The target is a DUF3168 domain-containing protein from Hyphomicrobiales, and the sequence used here may be a single domain of it.

Target sequence: MAVDLSRPLKAAIVDHIAADPGVLAFVPLDRIYAMSPPANPVWPFIRYGSPITGGFEATCWNGSTTRVTIHAFAETKTTYAGEDRALDIAAAIVNAMGSFAPDGLGVIECEWLQTRCIQEDGEADRWHSITEFDVTVIKTV

The site centres on a target strand, L105 to E111, together with strand residue I138. Around them lie a helix bearing N95, G98 and S99, and loops that include T59 to W61, F100 to P102, and T140. The binder is a helical minibinder of 92 residues.

Starting sequence: NKKDEKLKKELEEIQRQLLKNAMKQVRRGYKAEAASDHMLKTAYAIADSEKFKDYAANPEHRKEIDDRLEEYVKLIEEEEKEYEEEQKKKNQ

Predicted complex (target, then binder):
């Protein structure tokens, strides 16, 4: 029987990214959000996106496969273009996820699918990247 | 028996998937010891789960599992060495 692990996976990923020195070099811990950010967040910031979870039924164990999206938001400053910074943060997120190995969840697969970078509607200098992963986990406790 | 063979094949398949993930981690720069520890924790959690616990409690089956995972730890270490040698060549 498949098990929905969306909530524990979200917590594990946010904690992992928030502990990664490469990510923290761009975005401080208090700007990494597991849920909706405040109405006027300070840029740059990171937000865990709304996941899409399906059941995982392998030959041996039940769990879930989640399409994880992680959003990084950056605005142009005198020292960098917002688009470039959003992509640099996305690259740090991809690198961080390469070592994703949480306690309590067994990671069967963590595959980076793609990164997109888009301009915010009506915002000339504001950009965000969307980094997608397929993450298949089982519960280990 | 036929039940044991089915459980054996299923367990071996997920263990191979865990090895593939550990190999991928190593080639992204993750240390072999850390990748192996995660693989072992996950593999034994599966073997000790309700579905497999009776199968894995048999001492002969348990030894086969332990030996396979020990071999996989060695493979992960070898992959780390190969990755490190490749990185040295790039830096020359």
């Amino acid at each position: 029987m498949a098990v929905d692990l969306s909530r524990p996976l979200k917590a594990a990923i946010v904690d992992h990214i928030a502990a990664d020195p490469g990510v923290l070099a761009f975005v401080p811990l208090d700007r990494i959000y597991a849920m909706s950010p405040p109405a006027n967040p300070v840029w740059p910031f990171i937000r865990y996106g709304s996941p899409i979870t399906g059941g995982f039924e392998a030959t041996c164990w039940n769990g879930s496969t989640t399409r994880v999206t992680i959003h990084a938001f950056a605005e142009t400053k005198t020292t960098y273009a917002g688009e470039d910074r959003a992509l640099d943060i996305a690259a740090a997120i991809v690198n961080a996820m390469g070592s994703f190995a949480p306690d309590g969840l067994g990671v069967i697969e963590c595959e980076w699918l793609q990164t997109r970078c888009i301009q915010e509607d009506g915002e000339a200098d504001r950009w965000h990247s969307i980094t997608e992963f397929d993450v298949t986990v089982i519960k280990t406790v | 028996n036929k039940k044991d063979e089915k459980l054996k094949k299923e367990l071996e398949e997920i263990q191979r998937q865990l090895l593939k993930n550990a190999m991928k981690q190593v080639r992204r720069g993750y240390k072999a010891e850390a990748a192996s520890d995660h693989m072992l924790k996950t593999a034994y959690a599966i073997a000790d789960s309700e579905k497999f616990k009776d199968y894995a409690a048999n001492p002969e089956h348990r030894k086969e599992i332990d030996d396979r995972l020990e071999e996989y730890v060695k493979l992960i270490e070898e992959e780390e060495k190969e990755y490190e040698e490749e990185q040295k060549k790039k830096n020359q």

All structures and binding outcomes here are computed predictions, with no affinity measurements behind them. Each design is compared with the baseline, the best design so far, which at first is the starting sequence.

What does I46W, in the binder's second helix, do to binding?

Prediction: The design is less likely to bind, by the model, so I46 stays. The isoleucine rests against target I138, whereas with tryptophan the binder cannot be placed reliably. A bulky double ring probably does not fit where the two aliphatic side chains meet.

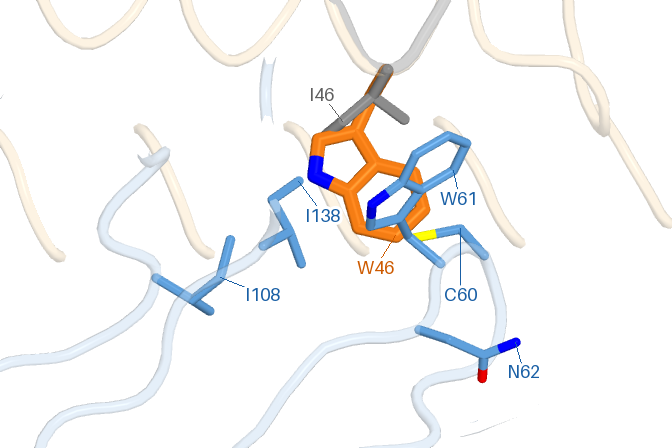
I46W laid onto the earlier design's pose, with the old side chain gray, the new one orange, and target C60, W61, I108 and I138 blue. Each close-up shows one of several predicted models, with close polar atoms joined by dashes; the text counts only contacts that most of the models share.

How does N21D, in the first helix, fare?

Prediction: Predicted affinity decreases, and N21 is kept. The asparagine lightly brushes target V107 to C110, while the aspartate design has no dependable bound arrangement. Aspartate replaces a hydrogen-bond donor with a negative charge, which may sit poorly beside the carbonyls of a strand.

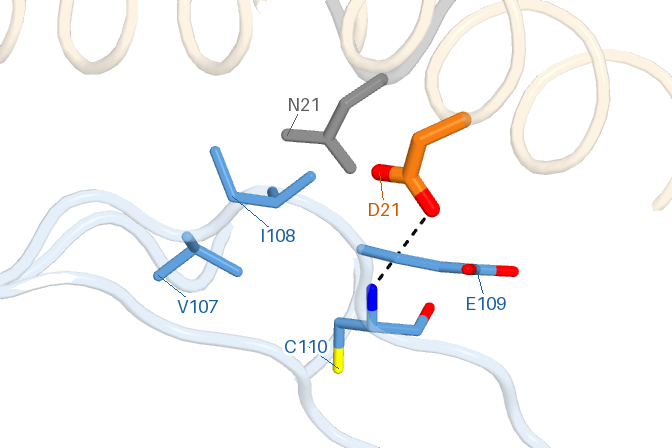
N21D beside target V107, I108, E109 and C110.

What if E13P puts a proline in the first helix?

Prediction: Predicted affinity is about the same, and the baseline stands. Neither residue makes a lasting contact with the target. Proline often disrupts helices, but no clear cost shows here.

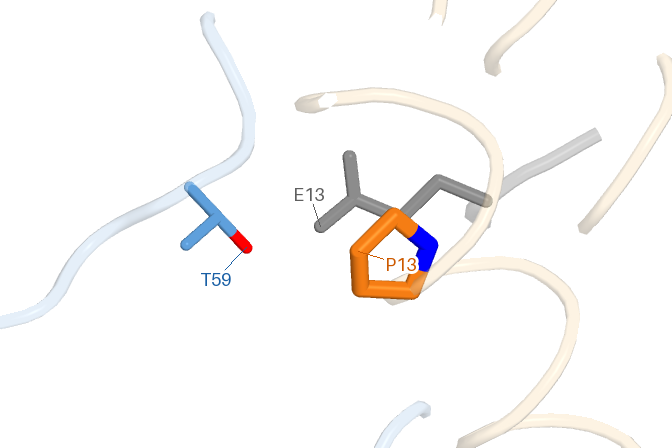
E13P with target T59.

What follows when L18A shortens a first-helix side chain?

Prediction: Predicted affinity increases, and A18 enters the baseline. Leucine lies against target I108, while alanine has no stable target contact, so the contacts do not explain the gain. One possibility is that a smaller residue lets the helix settle more comfortably along the strand.

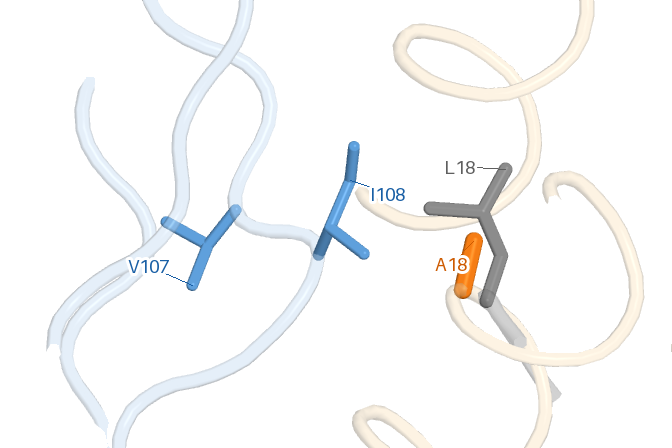
L18A with target V107 and I108.

And R28H, toward the end of the first helix?

Prediction: By the model, this design is more likely to bind, and it becomes the baseline. Arginine touches target G98, and histidine touches both N95 and G98. Binder K24 gains a hydrogen bond to the target C110 backbone and binder Q25 meets target S99, although binder H38 and T42 lose packing against target V107 and I138, respectively. A compact, mostly neutral ring may suit this helical surface better than a long cation.

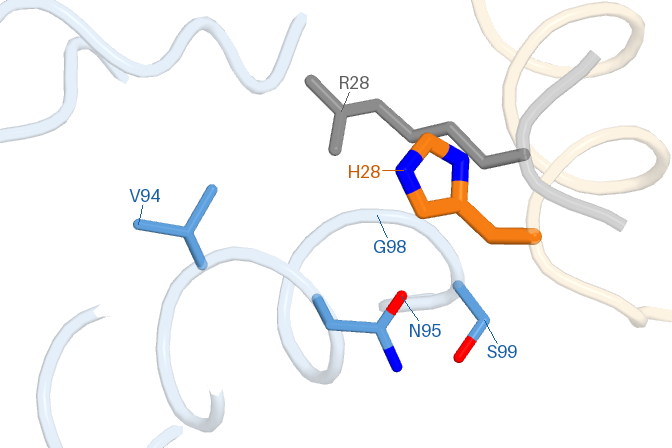
R28H with target V94, N95, G98 and S99.

How does Q17K, also in the first helix, compare?

Prediction: Predicted affinity increases, so K17 is carried forward. Glutamine only grazes target I108, whereas lysine packs against it. Meanwhile, target S99 gains contact with binder H28 and loses it with binder Y30. Lysine's longer hydrocarbon stem plausibly covers the isoleucine while leaving its charge exposed near target E109.

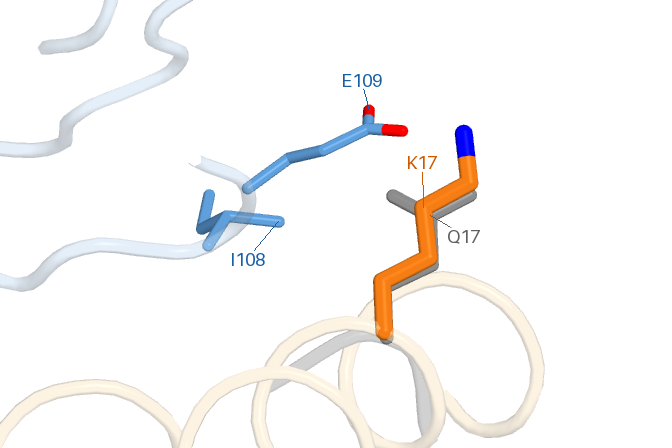
Q17K beside target I108 and E109.

With these changes in place, what does A18L do?

Prediction: The design is less likely to bind, by the model, and A18 stays. Alanine now skims target V107 and I108, and leucine makes fuller contact with I108. Binder Y30 gains target S99, and binder T42 replaces binder A45 against target I138. Alanine is thus preferred in both backgrounds, perhaps because leucine's bulk shifts how the helices sit.

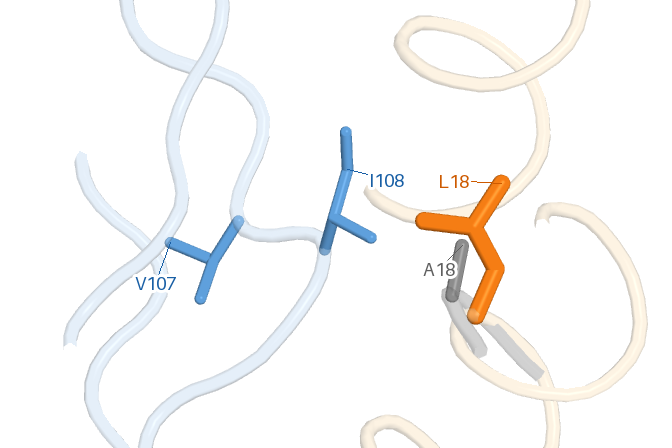
A18L with target V107 and I108.

What happens when H28N exchanges the ring for an amide?

Prediction: Predicted affinity holds roughly level, and the baseline keeps H28. Histidine spans target N95, G98 and S99, while asparagine retains only G98. Binder Y30 takes over from binder Q25 against target S99, and binder N21 gains target I108. Either these shifts compensate or histidine's wider reach is dispensable.

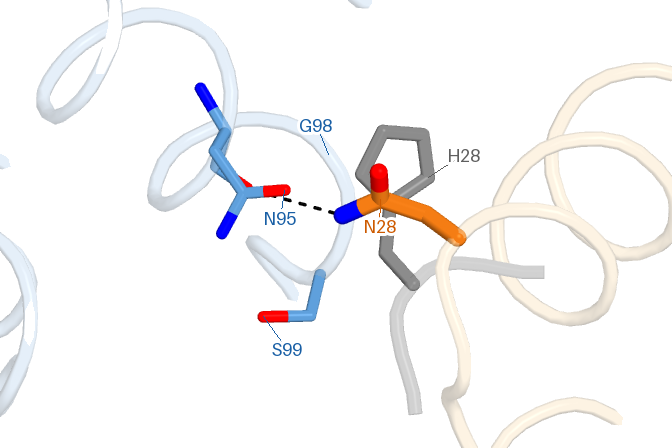
H28N with target N95, G98 and S99.

What about H28R at the same position?

Prediction: Predicted affinity decreases, so the change is dropped. Arginine keeps target G98 and hydrogen-bonds to N95, but gives up S99. Binder K24 loses its bond to target C110, and binder Q25 and Y30 lose target S99 and A101, respectively. The new hydrogen bond apparently fails to repay the disturbance around it.

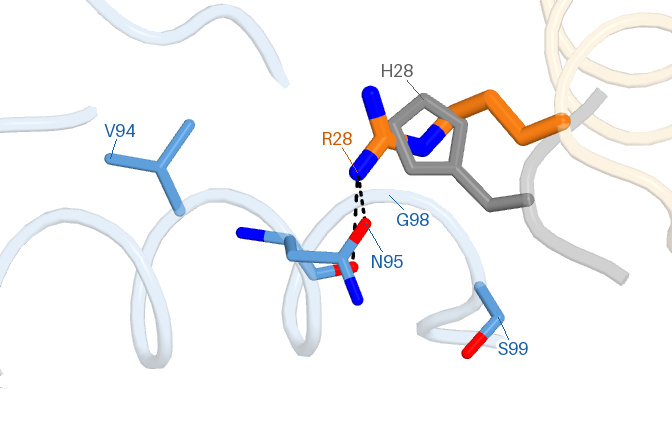
H28R with target V94, N95, G98 and S99.

And where does H28K fall?

Prediction: This design is far less likely to bind, by the model, and H28 remains. Of histidine's target partners, lysine keeps only G98. Binder Y30 moves from target A101 to S99, and binder S49 gains target W61. Asparagine also keeps only G98 at no clear cost, so length and positive charge, shared by lysine and arginine, are the likelier problem.

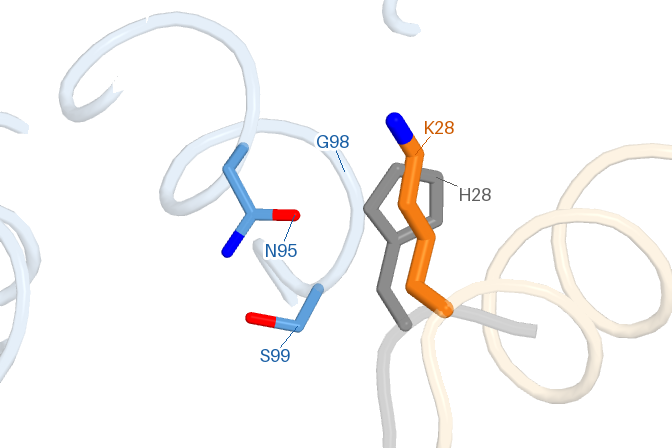
H28K with target N95, G98 and S99.

What does A45Q do in the second helix?

Prediction: Predicted affinity decreases sharply, and A45 is retained. Both residues lie against target I138 and T140, so the contacts alone do not account for the drop. Glutamine may crowd a close approach, or bury an amide without hydrogen-bond partners.

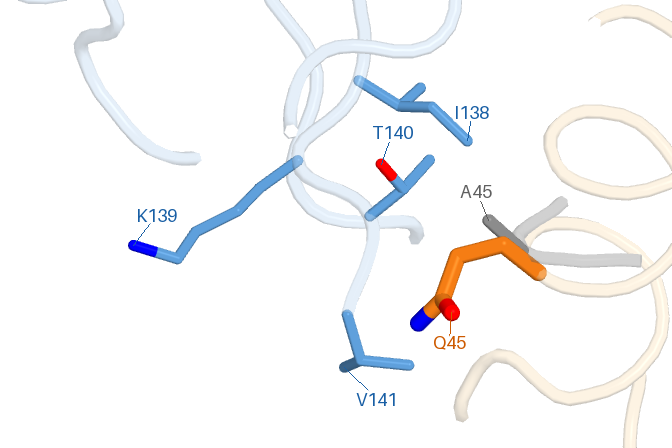
A45Q with target I138, K139, T140 and V141.

How does Y30M fare, in the loop between the first two helices?

Prediction: The model makes binding more likely, and M30 joins the baseline. Tyrosine contacts target A101, while methionine reaches both S99 and A101. Its flexible, nonpolar chain may follow these small residues more closely than a rigid ring can.

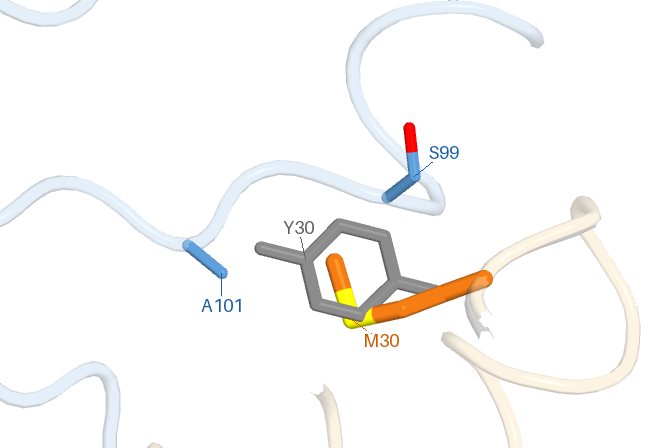
Y30M with target S99 and A101.

What if T42V swaps a hydroxyl for a methyl in the second helix?

Prediction: There is a decrease in predicted affinity, so T42 stays. Both side chains sit on target G106, but binder A45 loses its contact with target I138. Because the two shapes are so similar, threonine's polarity may be what matters beside this stretch of backbone.

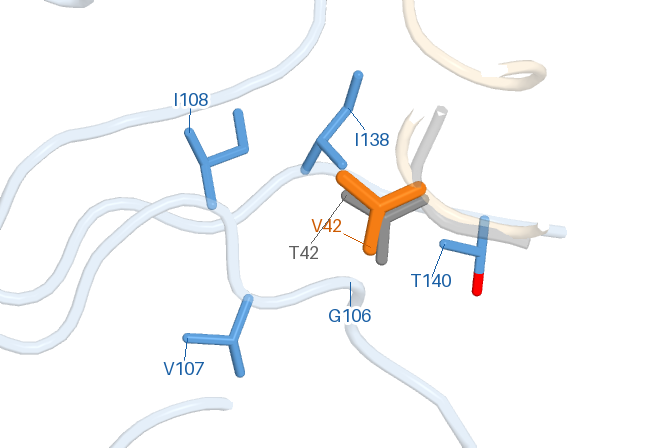
T42V with target G106, V107, I108, I138 and T140.

What comes of S49N, in the loop after the second helix?

Prediction: Binding is about as likely as before, by the model, and the baseline stands. Serine sits at the fringe of target C60 and W61, and asparagine settles against W61. Binder M30 loses target S99, however, which may offset that gain.

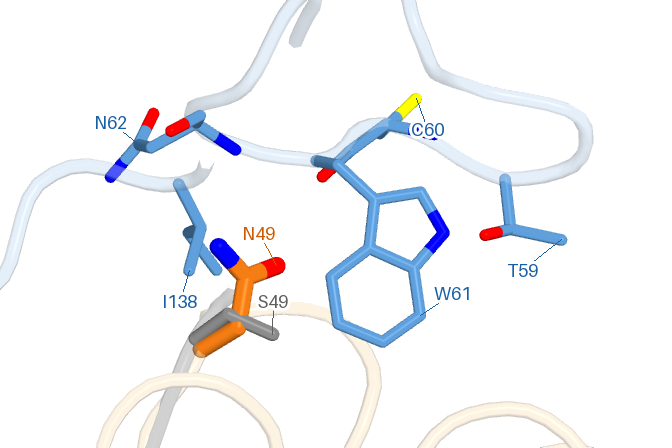
S49N with target T59, C60, W61 and N62.

How does K41M, in the second helix, compare?

Prediction: Predicted affinity is essentially unchanged, and K41 is kept. Methionine turns lysine's glancing touch on target T140 into a packing contact. Binder E50 gains a backbone-to-backbone hydrogen bond with target C60, while binder N21 loses its bond to the target V107 backbone. This looks like an even trade.

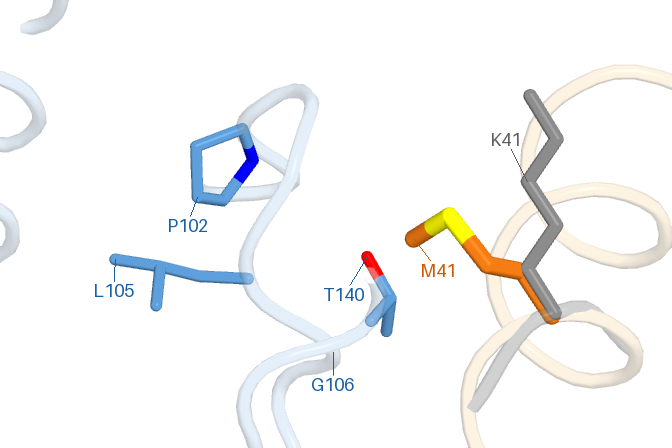
K41M with target P102, L105, G106 and T140.

What happens when K24Y places an aromatic ring in the first helix?

Prediction: By the model, the design is neither clearly more nor less likely to bind, so K24 stays. Lysine hydrogen-bonds to the target C110 backbone, whereas tyrosine leans on target G98, and binder M30 loses target S99. Ring packing may make up for the lost interactions.

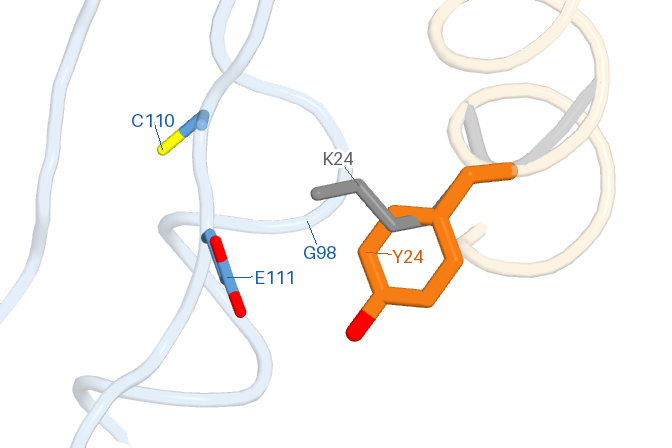
K24Y with target G98, C110 and E111.

The best design overall is Q17K/L18A/R28H/Y30M. Its predicted affinity is far higher than that of the start, and its interface is modelled with confidence.

Final sequence: NKKDEKLKKELEEIQRKALKNAMKQVRHGMKAEAASDHMLKTAYAIADSEKFKDYAANPEHRKEIDDRLEEYVKLIEEEEKEYEEEQKKKNQ

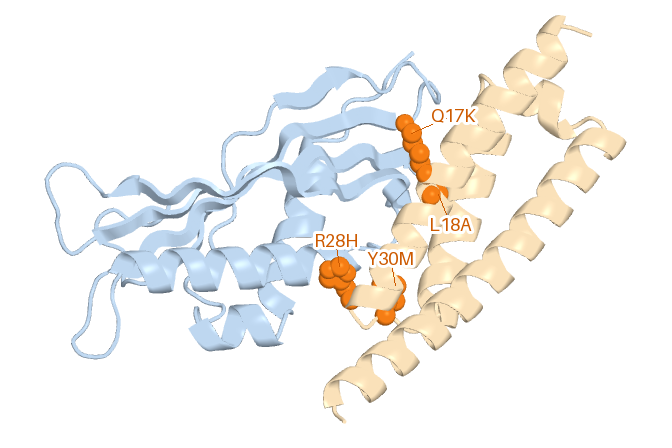
The final complex, with the target pale blue, the binder pale orange, and the side chains of Q17K/L18A/R28H/Y30M as orange spheres.

So what does this target want from a binder? The predictions favor a design that combines hydrogen bonds to the target backbone with close nonpolar packing. Binder N21 and H38 bond to target V107, binder Q25 to target F100, and binder K24 to target C110, though that last bond appears replaceable. Binder I14, K17 and I46 cover target I108, while binder E50 and F52 meet the target loop at W61 and T59.

On the binder, the model prefers alanine at 18 and 45, lysine at 17, a compact histidine or asparagine at 28, flexible methionine at 30, and threonine at 42. It disfavors long cations at 28, especially lysine, added bulk at 18, 45 or 46, aspartate at 21, and valine at 42. An extra contact is not enough by itself, since several changes that add one leave predicted affinity level or lower.